The target was YigI, a medium/long-chain acyl-CoA thioesterase from Pseudomonadota.

Target sequence: MQVDLDTLRGFFRSAPFMADLGVEPTAVDPGRVWTRITIEKRHCQHTGVVHAGVIAALADHTMGAAAQTCAADGHWVLTAEFKTSLLRGASGERLECEAWVVKPGRQVSFTEAEVYAVATGGERRLVAKASGTMAVTKQE

Starting nanobody, numbered sequentially along the chain: EVQLVESGGGLVQPGRSLTLSCAASGFNLEVKYVGWYRQAPGKQRELVAAIEPVGTEYADSVKGRFTISRDNAKNSIYLQMNSLRPEDTALYYCAAFDPRRFKMYWGQGTQVTVSS

A model of the two together, with the target as the first chain:
């Protein structure tokens, strides 16, 4: 299906958990989605490092959105499984995530994601990589 | 079929108020992402106000002046626009996201013109 950025914004904003975390889509291409979170204290452990669960949620939802852009009309993407490898502690002004479809399928899509932390001053560092298996189901 | 129909636009003087309405058919606005967008000549369409599951959101330029509301019994949303300024001049669109269809629906727009 063709998906534009306004449609992705509606999708993200209609999802209560994503809206509460403050996840925003920033760009979309067929099979590829970019998102961000502005880092706030509620995202962090006491040390100022972003909680792994926030990174995992960001990566999972971004990969699901990427798979959704490749799904046929009337089909719904759900995560079957995903793995997040946490490479370094994340801190700074924001997280940025890029996710893409590696292998699209009518019933199953395979996705990957990268998560970056962007520091005060603009330096960008890779903090996580993820991969996911997305179930593609028909919606009535 | 899904339709969103805006009304309430017009020509007004700076400092005055308008209320925009958006009625939906073929689609229930309850518990969905709904909002108002605007597009001024030569500019990109921008979010003005939205009702989200976790609350309401407003563009910085309209905070304190505009209020979005929803009437579920009428399947409608509204935009109360107070203290209008010339820079509020734009075509205003109602929008709603349907998660079951994974689609954003748009109205045709209603023109608001603020000038002396």
């Amino acid at each position: 299906m063709q998906v534009d950025l306004d449609t992705l914004r509606g999708f993200f904003r209609s999802a209560p958990f994503m809206a509460d975390l403050g996840v925003e889509p920033t760009a979309v291409d067929p099979g590829r989605v970019w998102t961000r979170i502005t880092i706030e204290k509620r995202h962090c452990q006491h040390t100022g490092v972003v909680h792994a669960g926030v990174i995992a949620a960001l990566a999972d939802h971004t990969m699901g959105a990427a798979a959704q852009t490749c799904a046929a009309d009337g089909h719904w993407v759900l995560t079957a499984e995903f793995k997040t490898s946490l490479l370094r502690g994340a801190s700074g002004e924001r997280l940025e995530c890029e996710a893409w479809v590696v292998k699209p399928g009518r019933q199953v899509s395979f996705t990957e994601a990268e998560v970056y932390a962007v520091a005060t001053g603009g330096e960008r560092r890779l903090v996580a990589k993820a991969s996911g298996t997305m179930a593609v189901t028909k919606q009535e | 079929e899904v339709q969103l129909v805006e009304s309430g636009g017009g020509l007004v003087q700076p400092g005055r108020s308008l209320t925009l309405s958006c009625a939906a058919s073929g689609f229930n606005l309850e518990v969905k992402y709904v909002g108002w967008y605007r597009q001024a000549p030569g500019k990109q369409r921008e979010l003005v106000a939205a009702i989200e599951p976790v609350g309401t959101e407003y563009a910085d330029s309209v905070k304190g002046r505009f209020t979005i509301s929803r009437d579920n019994a009428k399947n409608s949303i509204y935009l109360q626009m107070n203290s209008l300024r010339p820079e509020d001049t734009a075509l205003y669109y109602c929008a709603a996201f349907d998660p079951r269809r994974f689609k954003m629906y748009w109205g045709q727009g209603t023109q608001v013109t603020v000038s002396s």

Nothing was measured in a lab; every structure and effect below is a computed prediction.

## Step 1: Y33Q and M104Y

The binder's Y33, in CDR1, lay against target G10, R13 and S14, and its M104, in CDR3, against target T7. Together, Y33Q and M104Y compromised predicted affinity, so the starting design remained the reference. No reliable pose emerged to show whether losing one ring or adding the other was responsible.

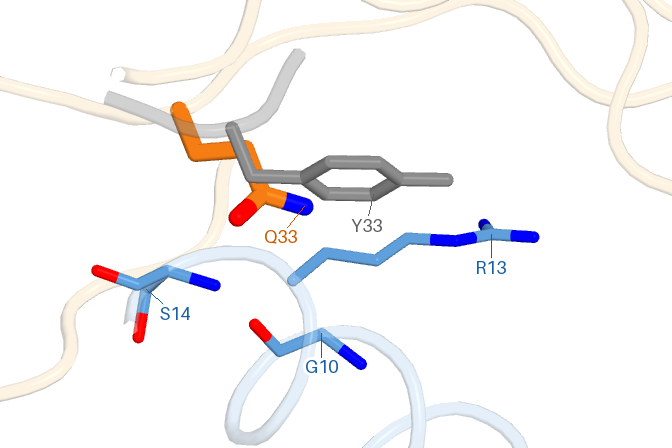
Y33Q beside target G10, R13 and S14, with the old side chain gray, the new one orange and target residues blue. The close-ups each come from a single predicted structure, whose polar contacts are dashed; the description keeps to bonds found in a majority of the models.

## Step 2: V54I

V54, in the binder's CDR2, touched target P16 and A19. Introducing V54I kept predicted affinity about level, and the change was not retained. Isoleucine met target A19 and D20, apparently an even trade.

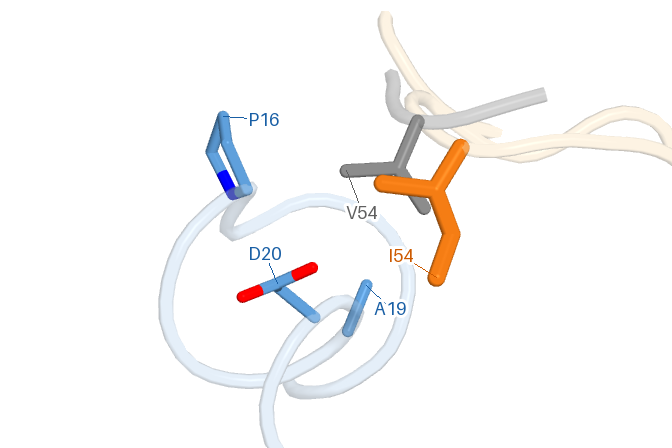
V54I near target P16, A19 and D20.

## Step 3: P99W and K103L

In CDR3, P99 grazed target W76 and K103 grazed target T7. P99W with K103L made predicted binding weaker and was dropped. The variant could not be placed with confidence; losing proline's rigidity or lysine's charge may have unsettled the loop.

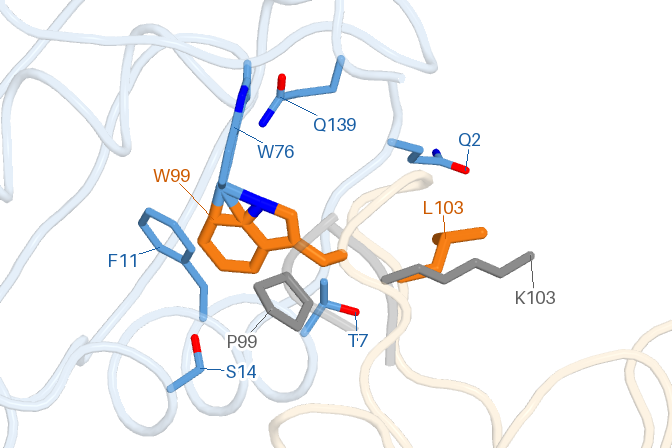
P99W and K103L with target T7, F11, S14 and W76.

## Step 4: V54F and R100L

V54 rested on target P16 and A19, while R100 in CDR3 just reached target Q139. Following V54F and R100L, predicted affinity was maintained, and the reference stood. Phenylalanine added target D20 to valine's contacts, and L100 made a backbone hydrogen bond to target Q139, without evident benefit.

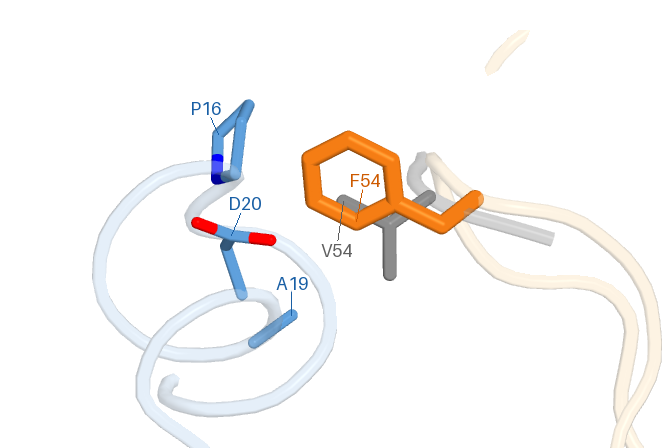
V54F beside target P16, A19 and D20.

## Step 5: V54A and F102L

V54A trimmed the side chain facing target P16 and A19, and F102L replaced a CDR3 ring nestled among target M1, V3, T7, L8, F11 and Q68. The pair spared predicted affinity but was not kept. Alanine had no lasting contact, while leucine touched target F11, Q68 and W76. Position 54 therefore seemed to contribute little, and leucine was probably hydrophobic enough to stand in at 102.

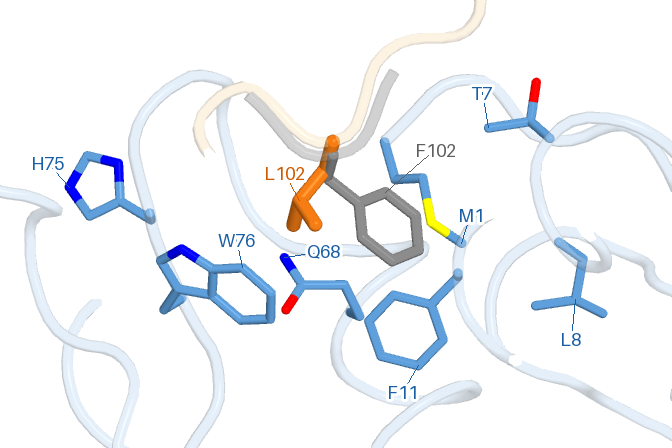
F102L among target L8, F11, Q68 and W76.

## Step 6: P99V and R101K

P99 brushed target W76, and nearby R101 in CDR3 had no stable partner. Introducing P99V and R101K left modelled affinity about the same, and neither was retained. Valine settled against target W76 and lysine skimmed Q139, while binder Y33 lost touch with target G10 and R13. The gains and losses may have cancelled.

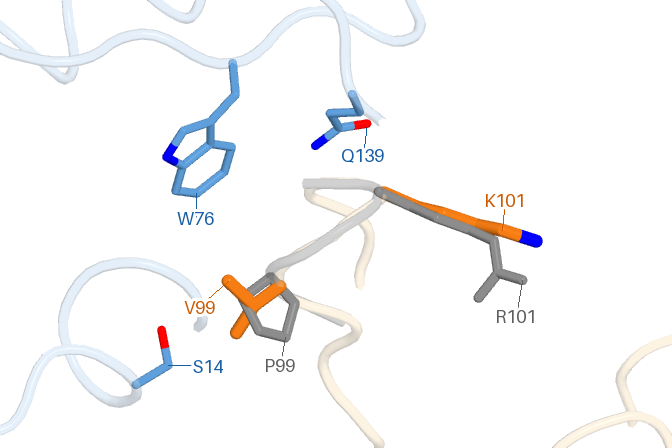
P99V and R101K near target S14, W76 and Q139.

## Step 7: E52T and M104L

E52 in CDR2 lay against target R13 and formed a salt bridge with it, while M104 touched target T7. E52T with M104L made predicted binding stronger, and this variant became the reference.

Threonine stayed against R13 without the salt bridge, leucine covered target D6 as well as T7, and binder F102 lost its T7 contact. Branched leucine may have fitted the helix better than flexible methionine, and the charge at 52 may have been dispensable because binder E57 also paired with R13. Neither change was tested alone.

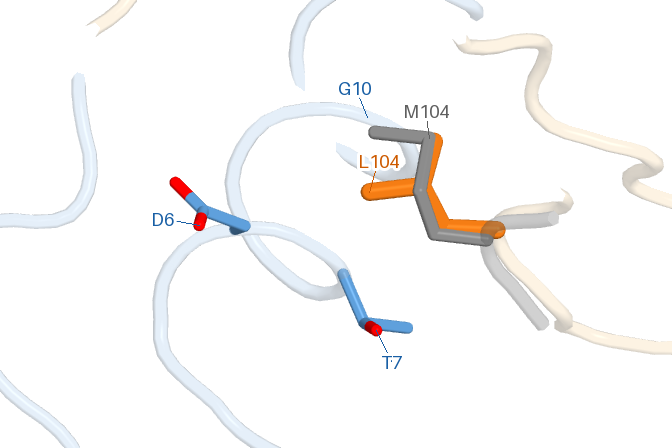
M104L beside target D6, T7 and G10.

## Step 8: R101K

In the new reference, R101 lightly touched target W76. Predicted affinity was maintained following R101K, which was not kept. Lysine preserved the charge but held no contact, suggesting a peripheral position. Binder R100 gained a backbone hydrogen bond to target Q139 and F102 regained target T7, to no clear effect.

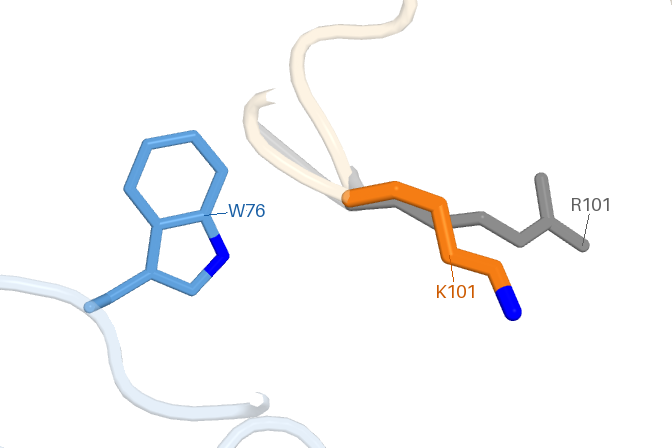
R101K near target W76.

## Step 9: R101W and F102Y

R101 sat at the edge of target W76, and F102 contacted target M1, V3, F11, Q68 and W76. R101W and F102Y severely compromised predicted affinity and were discarded. No dependable pose was found. A hydroxyl might have been costly in the largely nonpolar site around 102, but tryptophan's bulk could also have disturbed the loop.

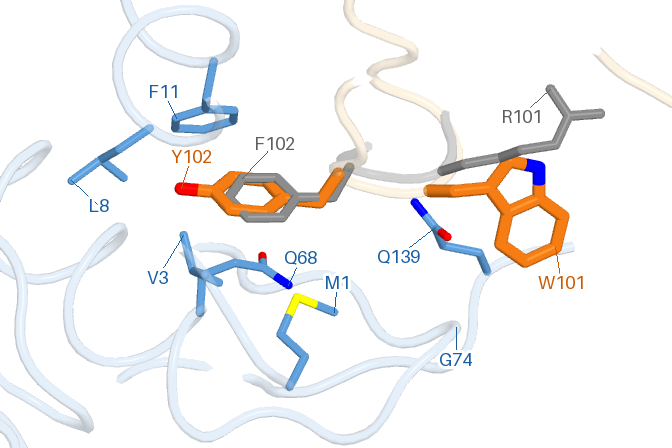
R101W and F102Y with target V3, L8, F11 and Q68.

## Step 10: Y33E and F102Q

Y33 covered target G10, R13 and S14, and F102 occupied the patch around target V3 and F11. Introducing Y33E and F102Q sharply lowered predicted affinity, so the reference stood. The binder's placement became uncertain. Exchanging both rings for polar side chains probably removed hydrophobic packing, though each one's share was unknown.

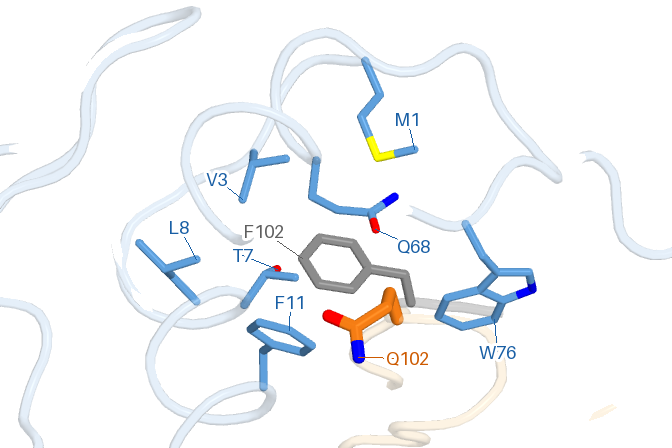
F102Q laid onto the earlier design's pose, among target V3, L8, F11 and Q68.

## Step 11: K32H and V54I

K32 in CDR1 leaned on target S14, and V54 on target A19 and D20. K32H with V54I made no real difference to predicted binding and was set aside. Histidine let go of S14, isoleucine kept valine's partners, and binder R100 gained a backbone hydrogen bond to target Q139. The lysine contact appeared expendable.

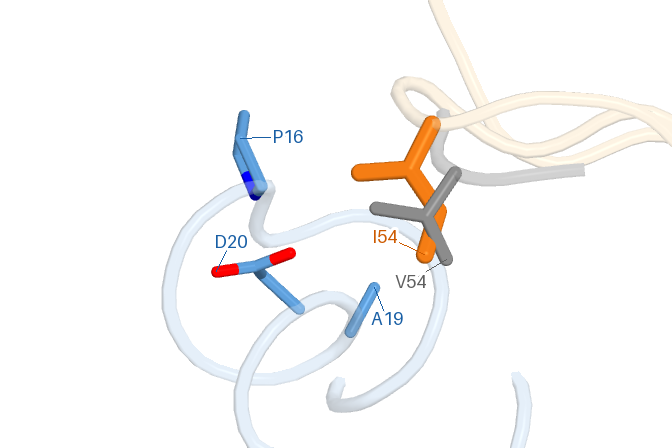
V54I beside target P16, A19 and D20.

## Step 12: V54I and F97Y

V54 faced target A19 and D20, while F97 in CDR3 lay across target G10, F11 and S14. Following V54I and F97Y, predicted affinity increased over the reference, and both were carried forward.

Each new residue kept the same partners. Elsewhere, the binder's framework Y37 reached target D6, and its F102 reached target L8. Since V54I had been neutral alone in step 2, F97Y was the likelier contributor. Tyrosine preserved a flat ring over the space left by glycine, and its hydroxyl may have suited the partly polar surroundings, although no new hydrogen bond appeared.

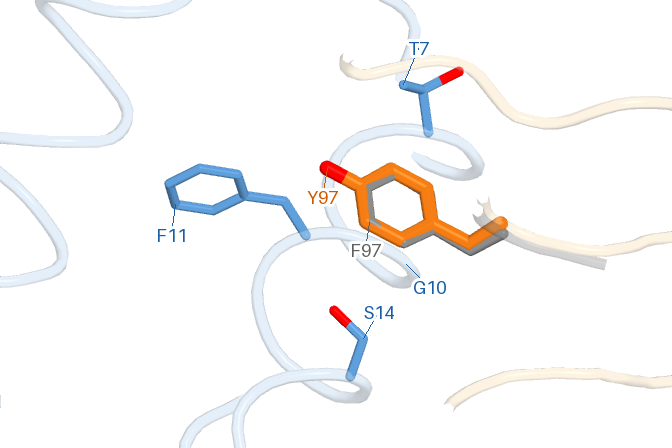
F97Y against target T7, G10, F11 and S14.

## Step 13: V31G

V31, in CDR1, made no sustained contact with the target. The V31G change boosted predicted affinity and joined the reference. Glycine made none either, so contacts did not explain the gain; extra backbone freedom may have let the loop settle better.

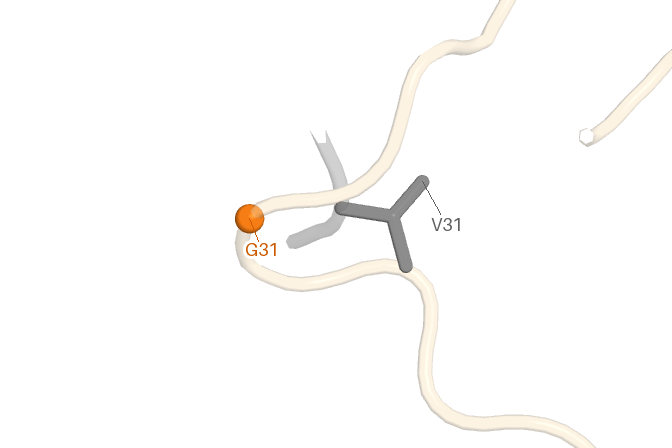
V31G, with no target residue close enough to be drawn.

## Step 14: E57F and Y97P

E57 in CDR2 lay along target R13 in a salt bridge, and Y97 spanned target G10, F11 and S14. Introducing E57F and Y97P greatly lowered predicted affinity, and both were rejected.

Phenylalanine only grazed R13, and proline kept just F11. Binder F102 lost target T69, and framework W106 lost target D6. New salt bridges from binder R45 to target D4 and D6, and a backbone hydrogen bond from R100 to target W76, did not compensate. The missing charge pair, the missing ring at 97 or both probably explained the drop.

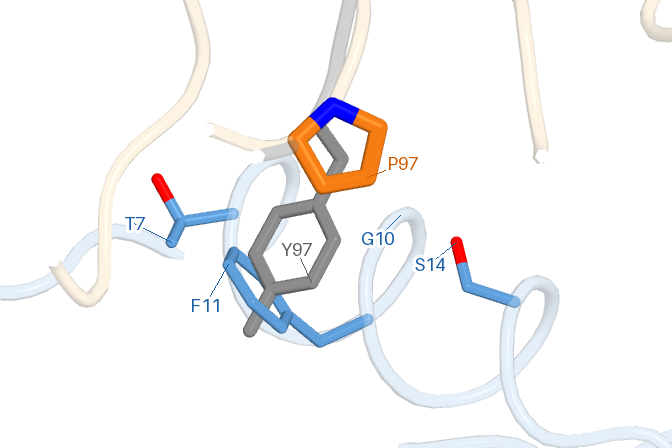
Y97P beside target T7, G10, F11 and S14.

## Step 15: F102W

F102 was surrounded by target V3, T7, L8, F11, Q68 and T69. F102W made predicted binding weaker, so phenylalanine stayed. Tryptophan kept most of those partners, exchanging T7 for M1. Given the earlier tolerance of leucine, the larger ring probably fitted the site less comfortably.

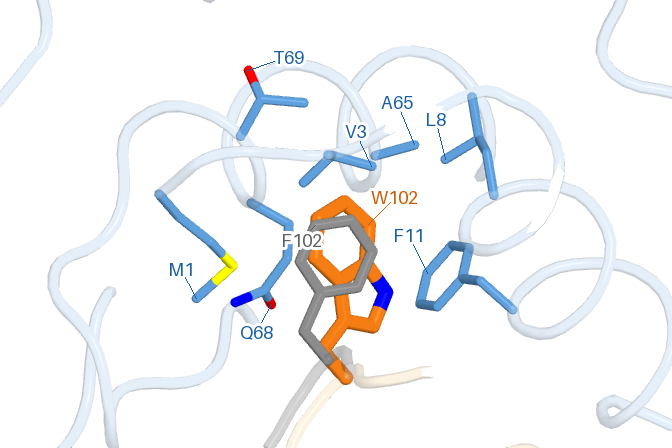
F102W among target V3, L8, F11, Q68 and T69.

## Step 16: F102Y and L104R

F102 filled that same site, and L104 rested on target D6 and T7. Following F102Y and L104R, predicted affinity decreased steeply, and the reference was unchanged. No trustworthy pose remained. This second loss involving F102Y again suggested an unwelcome hydroxyl, but arginine could also have spoiled leucine's packing despite the nearby acidic D6.

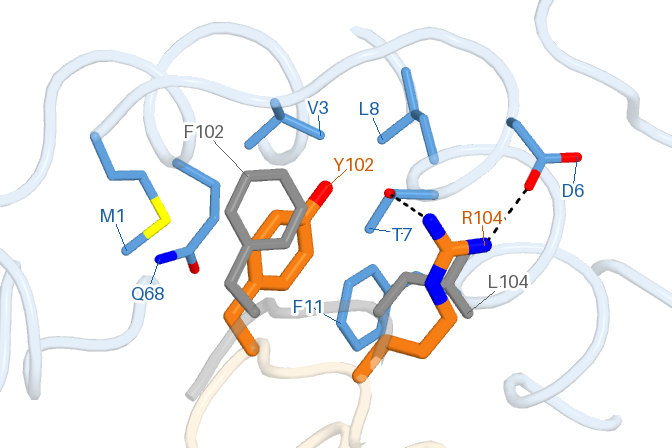
F102Y and L104R with target D6, T7, L8, F11 and Q68.

## Step 17: Y97S and R100L

Y97 covered target G10, F11 and S14, while R100 skimmed target Q139 and E140. Y97S with R100L compromised predicted affinity and was dropped.

Serine touched G10 and hydrogen-bonded to its backbone and to S14, but lost F11. Leucine met target W76. Binder R45 gained a salt bridge to target D6 and P99 reached target S14, while E57 stopped packing against target R13. R100L had been tolerated in step 4, so the likelier explanation was that hydrogen bonds could not replace the ring at 97.

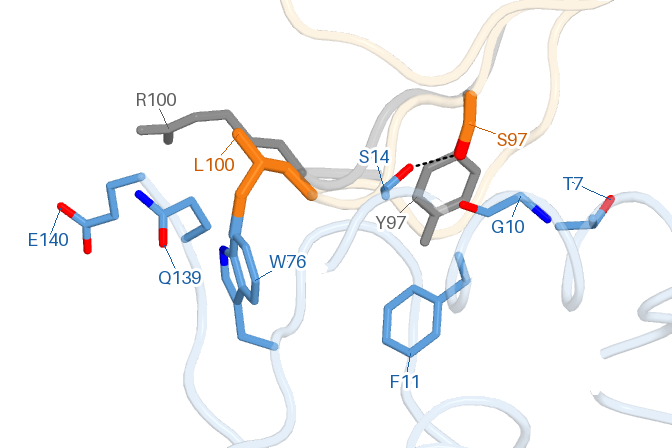
Y97S and R100L with target G10, F11, S14, W76 and Q139.

## Step 18: E57Q and Y97T

E57 paired with target R13, and Y97 lay over target G10, F11 and S14. Introducing E57Q and Y97T lowered predicted affinity by a wide margin, and neither was kept. The complex could not be modelled confidently. As in step 14, a charge and a ring were removed together, and either loss could have mattered.

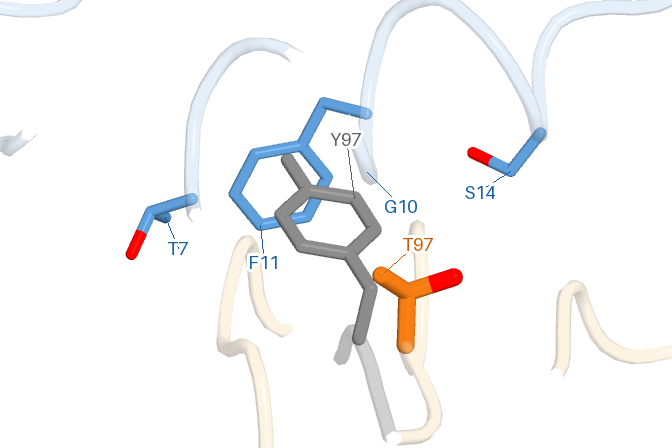
Y97T near target T7, G10, F11 and S14.

## The resulting design

The best design was the reference from step 13, carrying V31G, E52T, V54I, F97Y and M104L. It ranked far above the start in predicted binding, with a moderately confident interface.

Final sequence: EVQLVESGGGLVQPGRSLTLSCAASGFNLEGKYVGWYRQAPGKQRELVAAITPIGTEYADSVKGRFTISRDNAKNSIYLQMNSLRPEDTALYYCAAYDPRRFKLYWGQGTQVTVSS

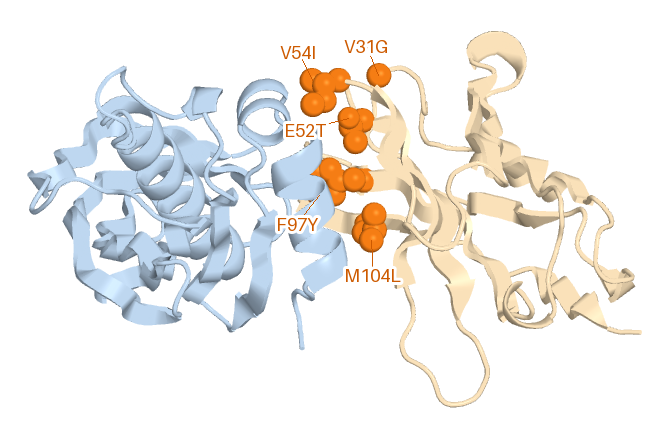
The whole final complex, with the target pale blue, the binder pale orange and side chains that differ from the start as orange spheres.

## What the predictions favored

The predictions favored a binder whose CDR3 covered the target's helical surface from D6 to S14. That meant an aromatic ring at binder position 97, probably best as tyrosine, over target G10, F11 and S14. It also meant phenylalanine at 102, between target V3, L8, F11 and Q68, with leucine tolerated in one pairing. Binder L104 lay on target D6 and T7, with W106 also on D6.

Around target R13, the favored binder arrangement was an acidic E57, a small neutral T52 and an aromatic Y33, while P53 met target S14 and P16. Glycine was preferred to valine at binder position 31, and position 54 accepted nonpolar side chains from alanine to phenylalanine.

The clearest single change to avoid was tryptophan at 102. On the evidence of paired changes only, the predictions also disfavored tyrosine or glutamine at 102, small side chains or proline at 97, loss of the charge at 57 or the ring at 33, tyrosine or arginine at 104, and tryptophan at 99 or 101.